# Reshaping a minibinder for a DUF3303 protein

Our target is a bacterial DUF3303 domain-containing protein.

Here is its sequence: MQTYIVHWQFPDQESHMQGAEAFAGFVEGGCEGDEFDGFKVLNRVVNPEGANGWAIVESSNHQNIWKWSSIWVDNFGVEIEVTPVLTDKEFLSVHKEIAAASN

And here is the minibinder we start from: MRRRSGERLKIDINLEDAEGGVYAIPYTIDENLKFIVVLRRLGERYSLFLFSFLKNGFLISIKLVFINDPDELEDAIEEIEEEADEVIEKN

Predicted complex (target, then binder):
């Protein structure tokens, strides 16, 4: 499992209005699609003024991120940007390993 | 058994079910397929959703129907049931 930041951007006002309504329905339905084998949303924030948002996710691979995001792309044309990142714990683990190798 | 004879989504809702703003109903079709139907109130209008999930929460379909008039409810339900039938046939 690796950590990623996923940024989504609605392409226009119509897509945003429809997508925001679908997202409200998804949240009120219990957010069930936010966790499956090899994938989990850790946190999500929405920026309604920019018609976009960010999620911090754990995923075993890129394929599972695409499984999670693809239906929103297909239905609303959202633009997706995926950035691999490290948590504090992951960073510290690698940092310690690098420091040990330097000795 | 892979066959799902007689397993069709039948939605029995009315607009009063969302009097508190939202009404969400899960439907389990089998071990691999389930739906969540959401009726959401938006002032004098409504939105009816079908969210379709495979095993482990993999979201494979979103259907949204806006209801601008109470008379549109039956047609909206029919659209949702048609989508559910298509999803069942594919999965």
């Amino acid at each position: 499992m690796q950590t990623y930041i996923v940024h989504w951007q609605f392409p226009d006002q119509e897509s945003h209005m429809q997508g925001a309504e679908a997202f409200a329905g998804f949240v009120e339905g219990g957010c069930e699609g936010d966790e499956f084998d090899g994938f989990k949303v850790l946190n999500r924030v929405v920026n309604p003024e920019g018609a976009n948002g960010w999620a911090i996710v754990e995923s075993s691979n890129h394929q599972n991120i695409w499984k999670w995001s693809s239906i929103w792309v297909d239905n609303f044309g959202v633009e997706i940007e995926v950035t691999p990142v490290l948590t504090d714990k992951e960073f510290l683990s690698v940092h310690k390993e690098i420091a040990a190798a330097s000795n | 058994m892979r066959r799902r004879s007689g397993e069709r989504l039948k939605i029995d809702i009315n607009l009063e079910d969302a009097e508190g703003g939202v009404y969400a109903i899960p439907y389990t079709i089998d071990e691999n397929l389930k739906f969540i139907v959401v009726l959401r109130r938006l002032g004098e209008r409504y939105s009816l959703f079908l969210f379709s999930f495979l095993k482990n929460g993999f979201l494979i379909s979103i259907k949204l129907v806006f209801i601008n008039d109470p008379d549109e409810l039956e047609d909206a339900i029919e659209e949702i049931e048609e989508e559910a039938d298509e999803v069942i046939e594919k999965n």

Nothing here has been measured at the bench: the structures and all effects on binding are computed predictions.

## The central strands and the target's helix

We begin with I36Q, on the binder's second strand, which is predicted to be neutral. The isoleucine rests against the target's G29 and E32. Glutamine lets go of E32, stays against G29 and hydrogen bonds to its backbone, apparently an even trade. The starting design remains our parent, meaning the best design so far.

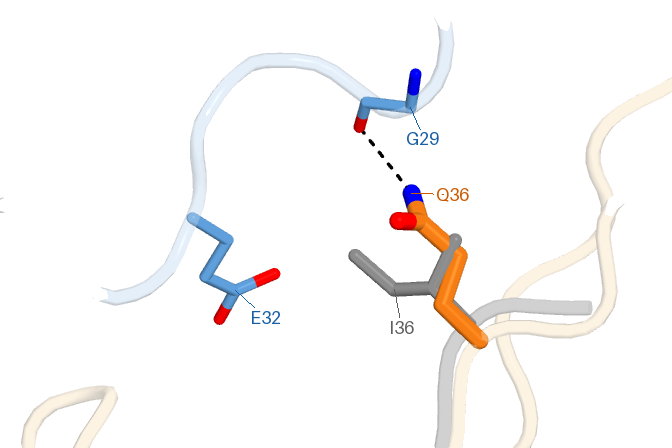
I36Q beside the target's G29 and E32, with the old side chain in gray, the new one in orange and target residues in blue. Only one of the repeated predictions is pictured each time, with dashes for its possible hydrogen bonds; a bond that most other predictions lack is treated as absent in the text.

On the third strand, S47H and F49I together are expected to enhance affinity. Histidine keeps serine's hydrogen bond to the target's E21, while isoleucine only grazes the target's E21, A22 and G25, where phenylalanine sat snugly. Elsewhere, binder L59 gains contact with target W72, and binder F66 leaves E21. We can't apportion the credit from this pair alone, and both mutations go forward.

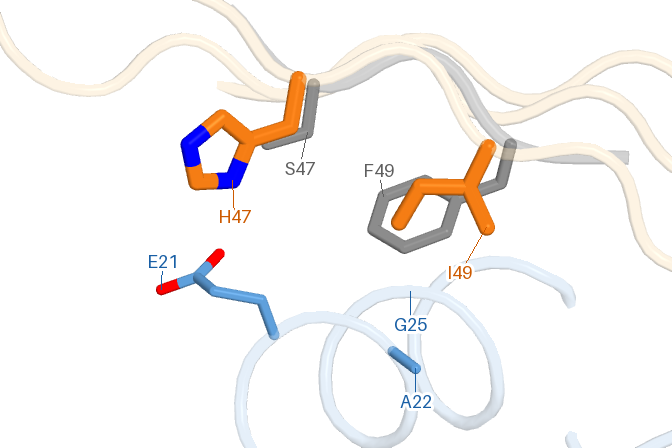
S47H and F49I with the target's E21, A22 and G25.

Next comes E16S, with no predicted effect. Neither side chain at this loop position keeps up any contact with the target, so that is unsurprising, and we keep the parent.

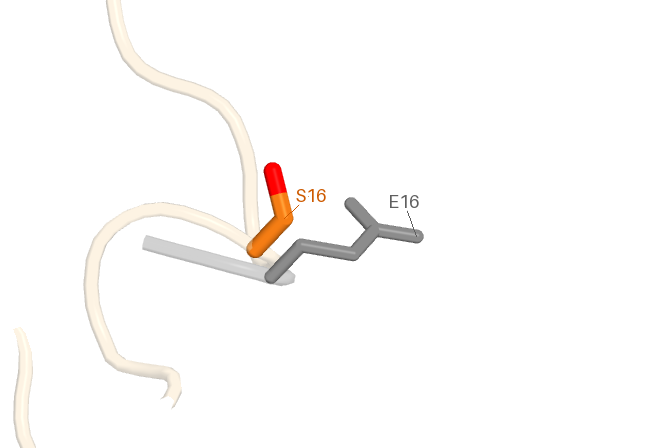
E16S, with no target residue near enough to show.

R40K, on the second strand, is predicted to destabilize the complex. Arginine forms salt bridges with the target's E21 and E28 and leans on its A24. Lysine keeps both bridges but loses A24. Charge alone seems insufficient, perhaps because arginine's broad guanidinium group offers more reach and more hydrogen bond donors. Arginine stays.

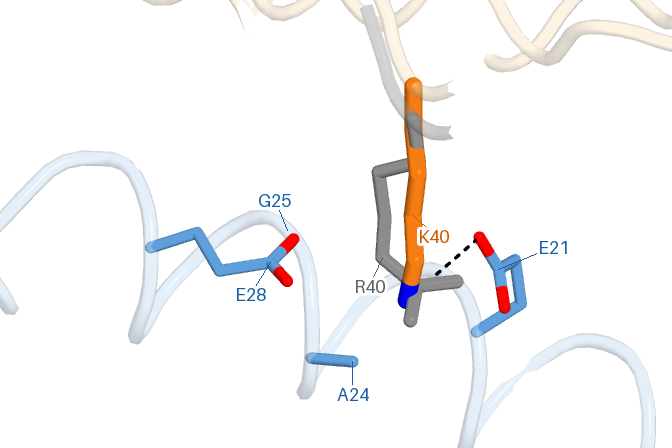
R40K facing the target's E21, A24, G25 and E28.

Now take V22Y with F51Q, which leave predicted affinity about where it was. On the first strand, tyrosine lies against the target's E28, as valine did. On the third, glutamine exchanges packing against the target's G25 and F26 for a hydrogen bond to the G25 backbone, and binder L59 loses target W72. Gains and losses may cancel, and neither mutation is kept.

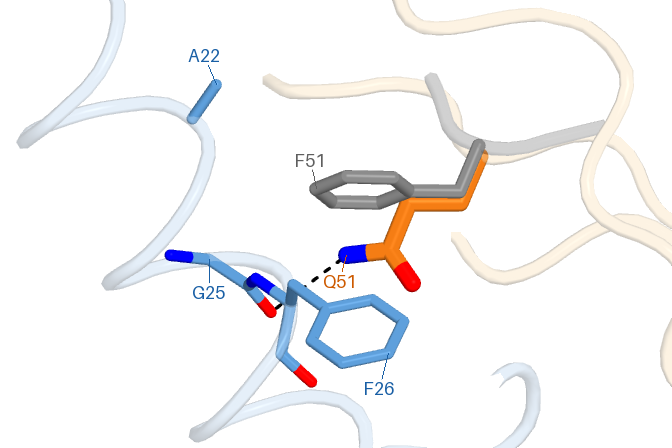
F51Q with the target's A22, G25 and F26.

For R40V, the predicted effect is strongly negative. The binder can no longer be placed reliably on the target, so we have no new contacts to inspect. Valine is short and uncharged, and presumably forfeits arginine's salt bridges to the target's E21 and E28. We set it aside.

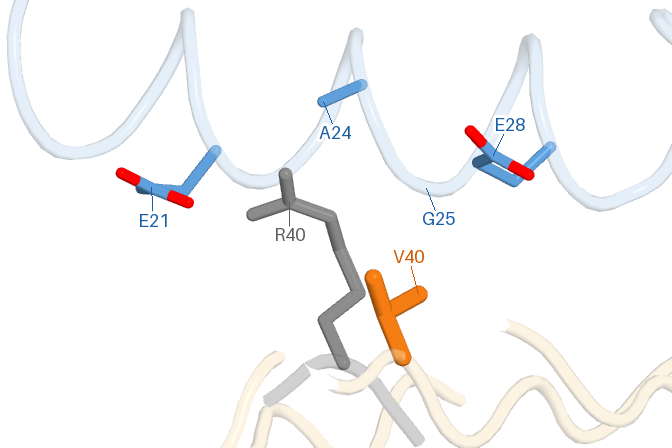
R40V with the target's E21, A24, G25 and E28.

## The fourth strand and the region around target E32

Moving to the fourth strand, I60M is expected to reduce affinity. Isoleucine and methionine both merely brush the target's I71, so the contacts don't tell us why. The parent keeps its isoleucine.

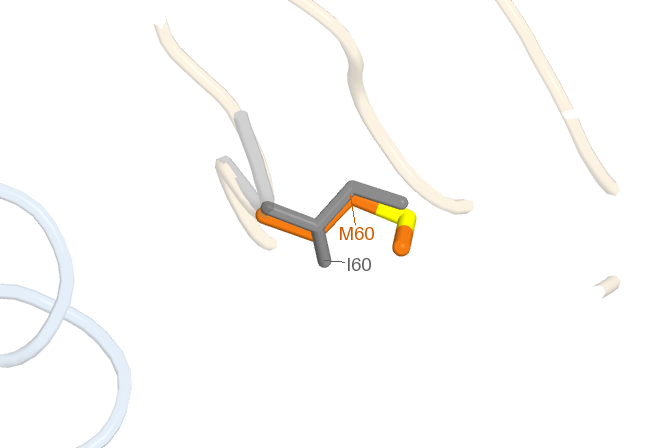
I60M, with no target residue close enough to draw.

Combine I60M with I62H, and the mutant is predicted to be severely deleterious, with no dependable binding arrangement. In the parent, I62 nestles against the target's I71 and W72, and its backbone hydrogen bonds to the target's N75. Since I60M alone costs less, we can infer that histidine adds to the damage, plausibly by putting a polar ring on a hydrophobic patch. Both are dropped.

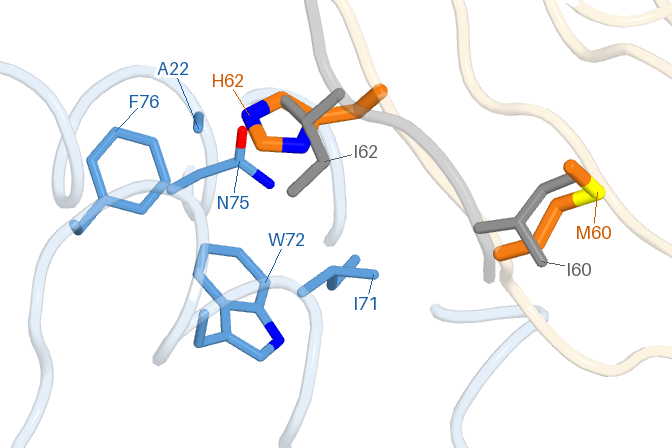
I60M and I62H with the target's A22, I71, W72, N75 and F76.

On the same strand, G57K with F58I is predicted to stabilize the complex. Glycine hardly reaches the target's G33 and F36, whereas lysine makes a salt bridge to its E32. Isoleucine takes over phenylalanine's contact with the target's K67. The new charge pair is a tempting explanation, but neither mutation is tested alone. This mutant becomes the parent.

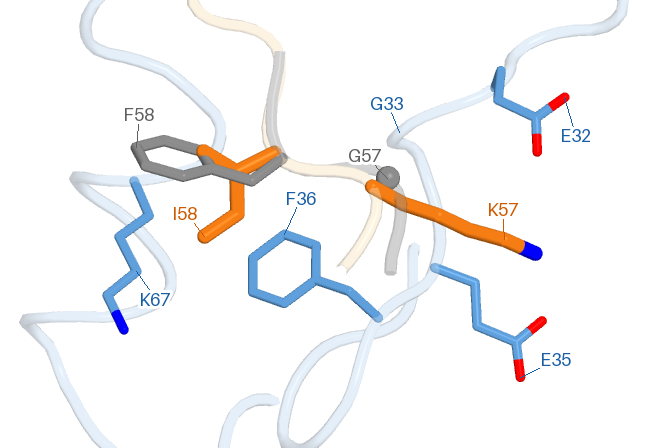
G57K and F58I among the target's E32, G33, E35, F36 and K67.

Over on the first strand, P26K has a positive predicted effect. Proline makes no lasting contact, while lysine forms another salt bridge to the target's E32. This time a single mutation supports the idea that positive charge suits that region, although removing a proline may also help the strand itself. We carry it forward.

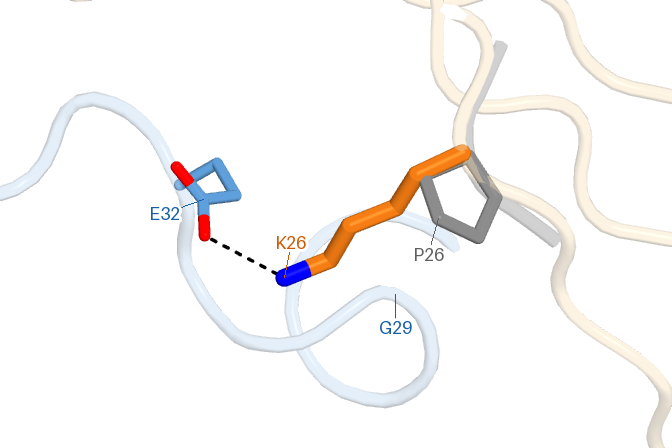
P26K near the target's G29 and E32.

## The periphery and the face opposite target E21

E44D, in a loop, and D71S, in the binder's helix, are together predicted to be neutral. Neither position engages the target steadily, before or after, and the parent is unchanged.

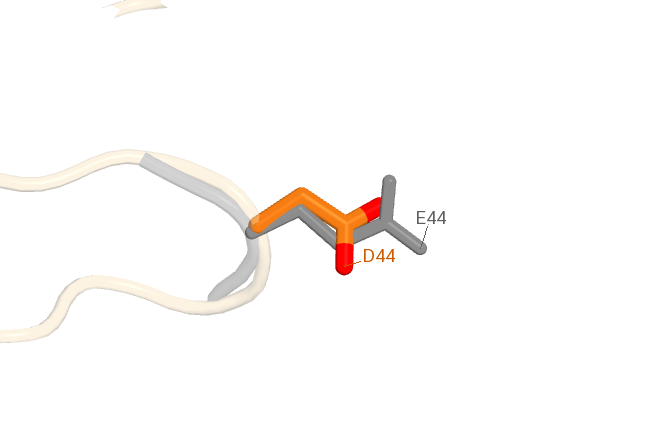
E44D, with no target residue within drawing distance.

Restoring phenylalanine with I49F is predicted to be deleterious. Notice that the ring packs against the target's E21, A22 and G25, which isoleucine only skims, and binder L64 also gains contact with E21. But binder V38 loses the target's G25. Perhaps the ring makes its own contacts at the expense of a neighbor's fit. We stay with isoleucine.

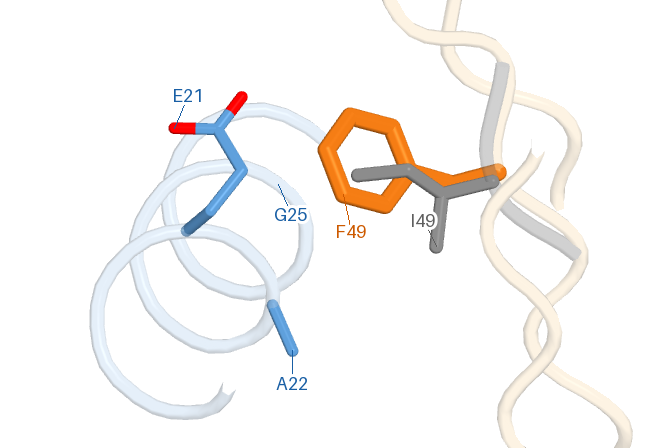
I49F opposite the target's E21, A22 and G25.

With S5R, we expect no real change in affinity. This loop position has no persistent contact as serine or as arginine, which suggests that extra positive charge needs a partner within reach. It isn't retained.

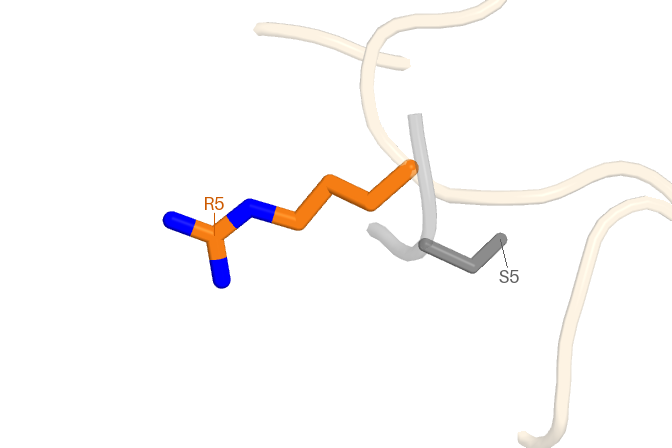
S5R, with no target residue close enough to appear.

R40N together with N56M is predicted to destabilize the complex greatly, and the modelled placement becomes uncertain. In the parent, loop residue N56 scarcely meets the target's F36, while R40 bridges its E21 and E28. We can't separate the mutations, but the lysine and valine mutants make loss of arginine the likelier cause. Neither goes forward.

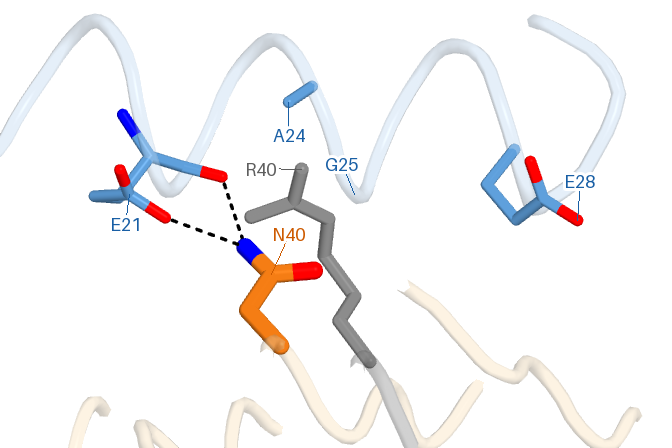
R40N with the target's E21, A24, G25 and E28.

## Packing across the sheet

V22A and F53L both shrink a side chain, and the pair is predicted to be beneficial. Alanine on the first strand still meets the target's E28, and leucine on the third still meets its E32. Less bulk might let the sheet settle more comfortably, but the unchanged contacts neither explain the gain nor assign it. Both join the parent.

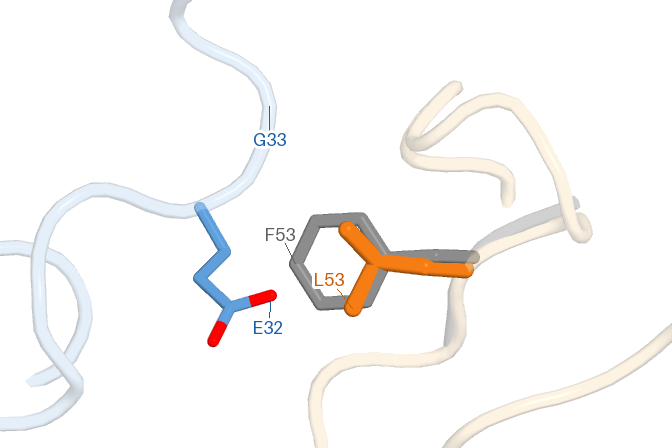
F53L beside the target's E32 and G33.

For I49Y with L64A, the predicted effect is negative. Tyrosine presses on the target's E21 and G25, which isoleucine only grazed, and hydrogen bonds to the E21 backbone; binder I36 also picks up target G29. Alanine, on the fourth strand, gives up leucine's light touch on the target's Q18 and E21. This echoes the aromatic ring in I49F, though L64A may share the blame. We keep neither.

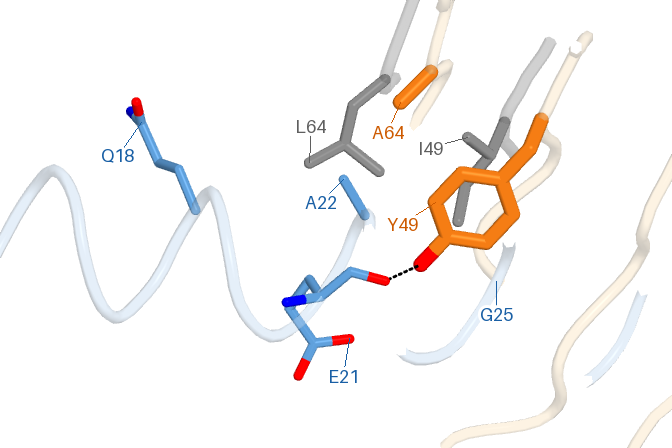
I49Y and L64A with the target's Q18, E21, A22 and G25.

Restoring serine with H47S is expected to enhance affinity. Both residues touch the target's E21 and hydrogen bond to it, but with serine, binder L42 and F66 close in on E21 too, presumably because there is room. This also points to F49I as the useful half of the earlier pair. Serine goes into the parent.

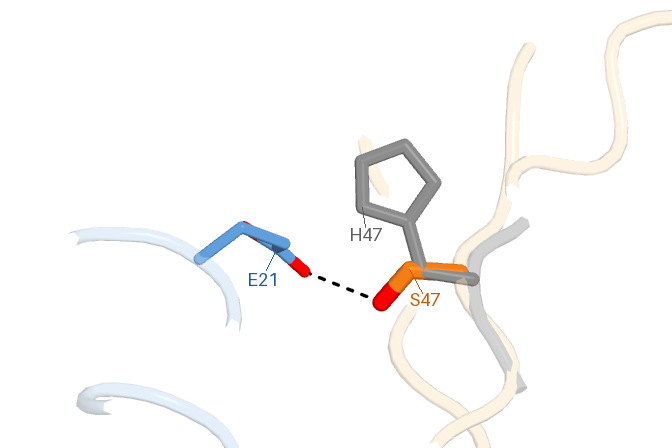
H47S next to the target's E21.

L59F, on the fourth strand, is expected to reduce affinity sharply. Leucine fits against the target's F26, I71 and W72. Phenylalanine keeps F26 and I71 but loses W72 and reaches the target's E32 and G33, while binder I49 gains target A22. The ring probably cannot occupy leucine's hydrophobic niche and spills toward more polar surface. Leucine stays.

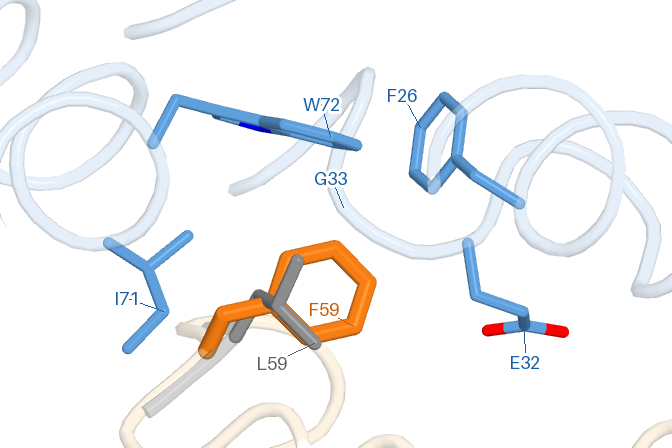
L59F among the target's F26, E32, G33, I71 and W72.

## The interface as a whole

That brings us to the best design overall: MRRRSGERLKIDINLEDAEGGAYAIKYTIDENLKFIVVLRRLGERYSLILFSLLKNKILISIKLVFINDPDELEDAIEEIEEEADEVIEKN

It carries V22A, P26K, F49I, F53L, G57K and F58I, which together are predicted to stabilize the complex greatly relative to the start, and its interface is modelled with confidence.

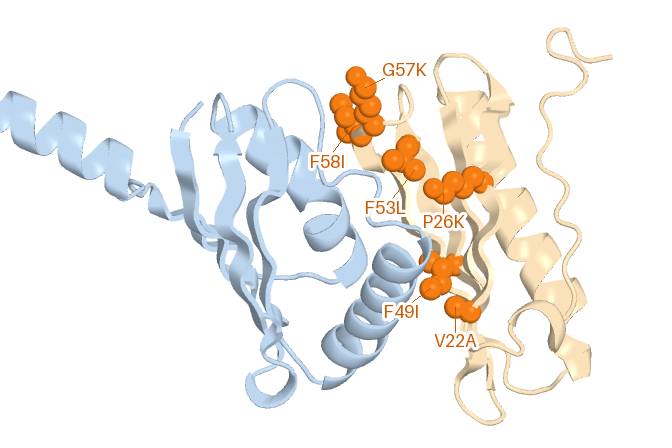
The final complex, with the target in pale blue, the binder in pale orange and side chains that differ from the start as orange spheres.

So what does this target want? First, the predictions favor positive charge placed beside its glutamates. Binder position 40 calls for arginine, which in the final model pairs with the target's E21 and lies against its A24 and E28. Binder lysines 26 and 34 pair with the target's E32. Binder K57 ends up against target F36, alongside binder I58, so its earlier salt bridge may not be essential.

Second, they favor aliphatic side chains on the hydrophobic patch formed by the target's F26, I71, W72 and F76. The binder's L59 and I62 cover it, with its F51 alongside on the target's G25 and F26.

Third, they favor modest bulk across the binder's sheet: serine at 47 to hydrogen bond with the target's E21, isoleucine at 49 and, as a pair, alanine at 22 and leucine at 53. The predictions argue against replacing the binder's R40, against aromatic rings at 49 or 59, against methionine at 60 and probably against a polar residue at 62.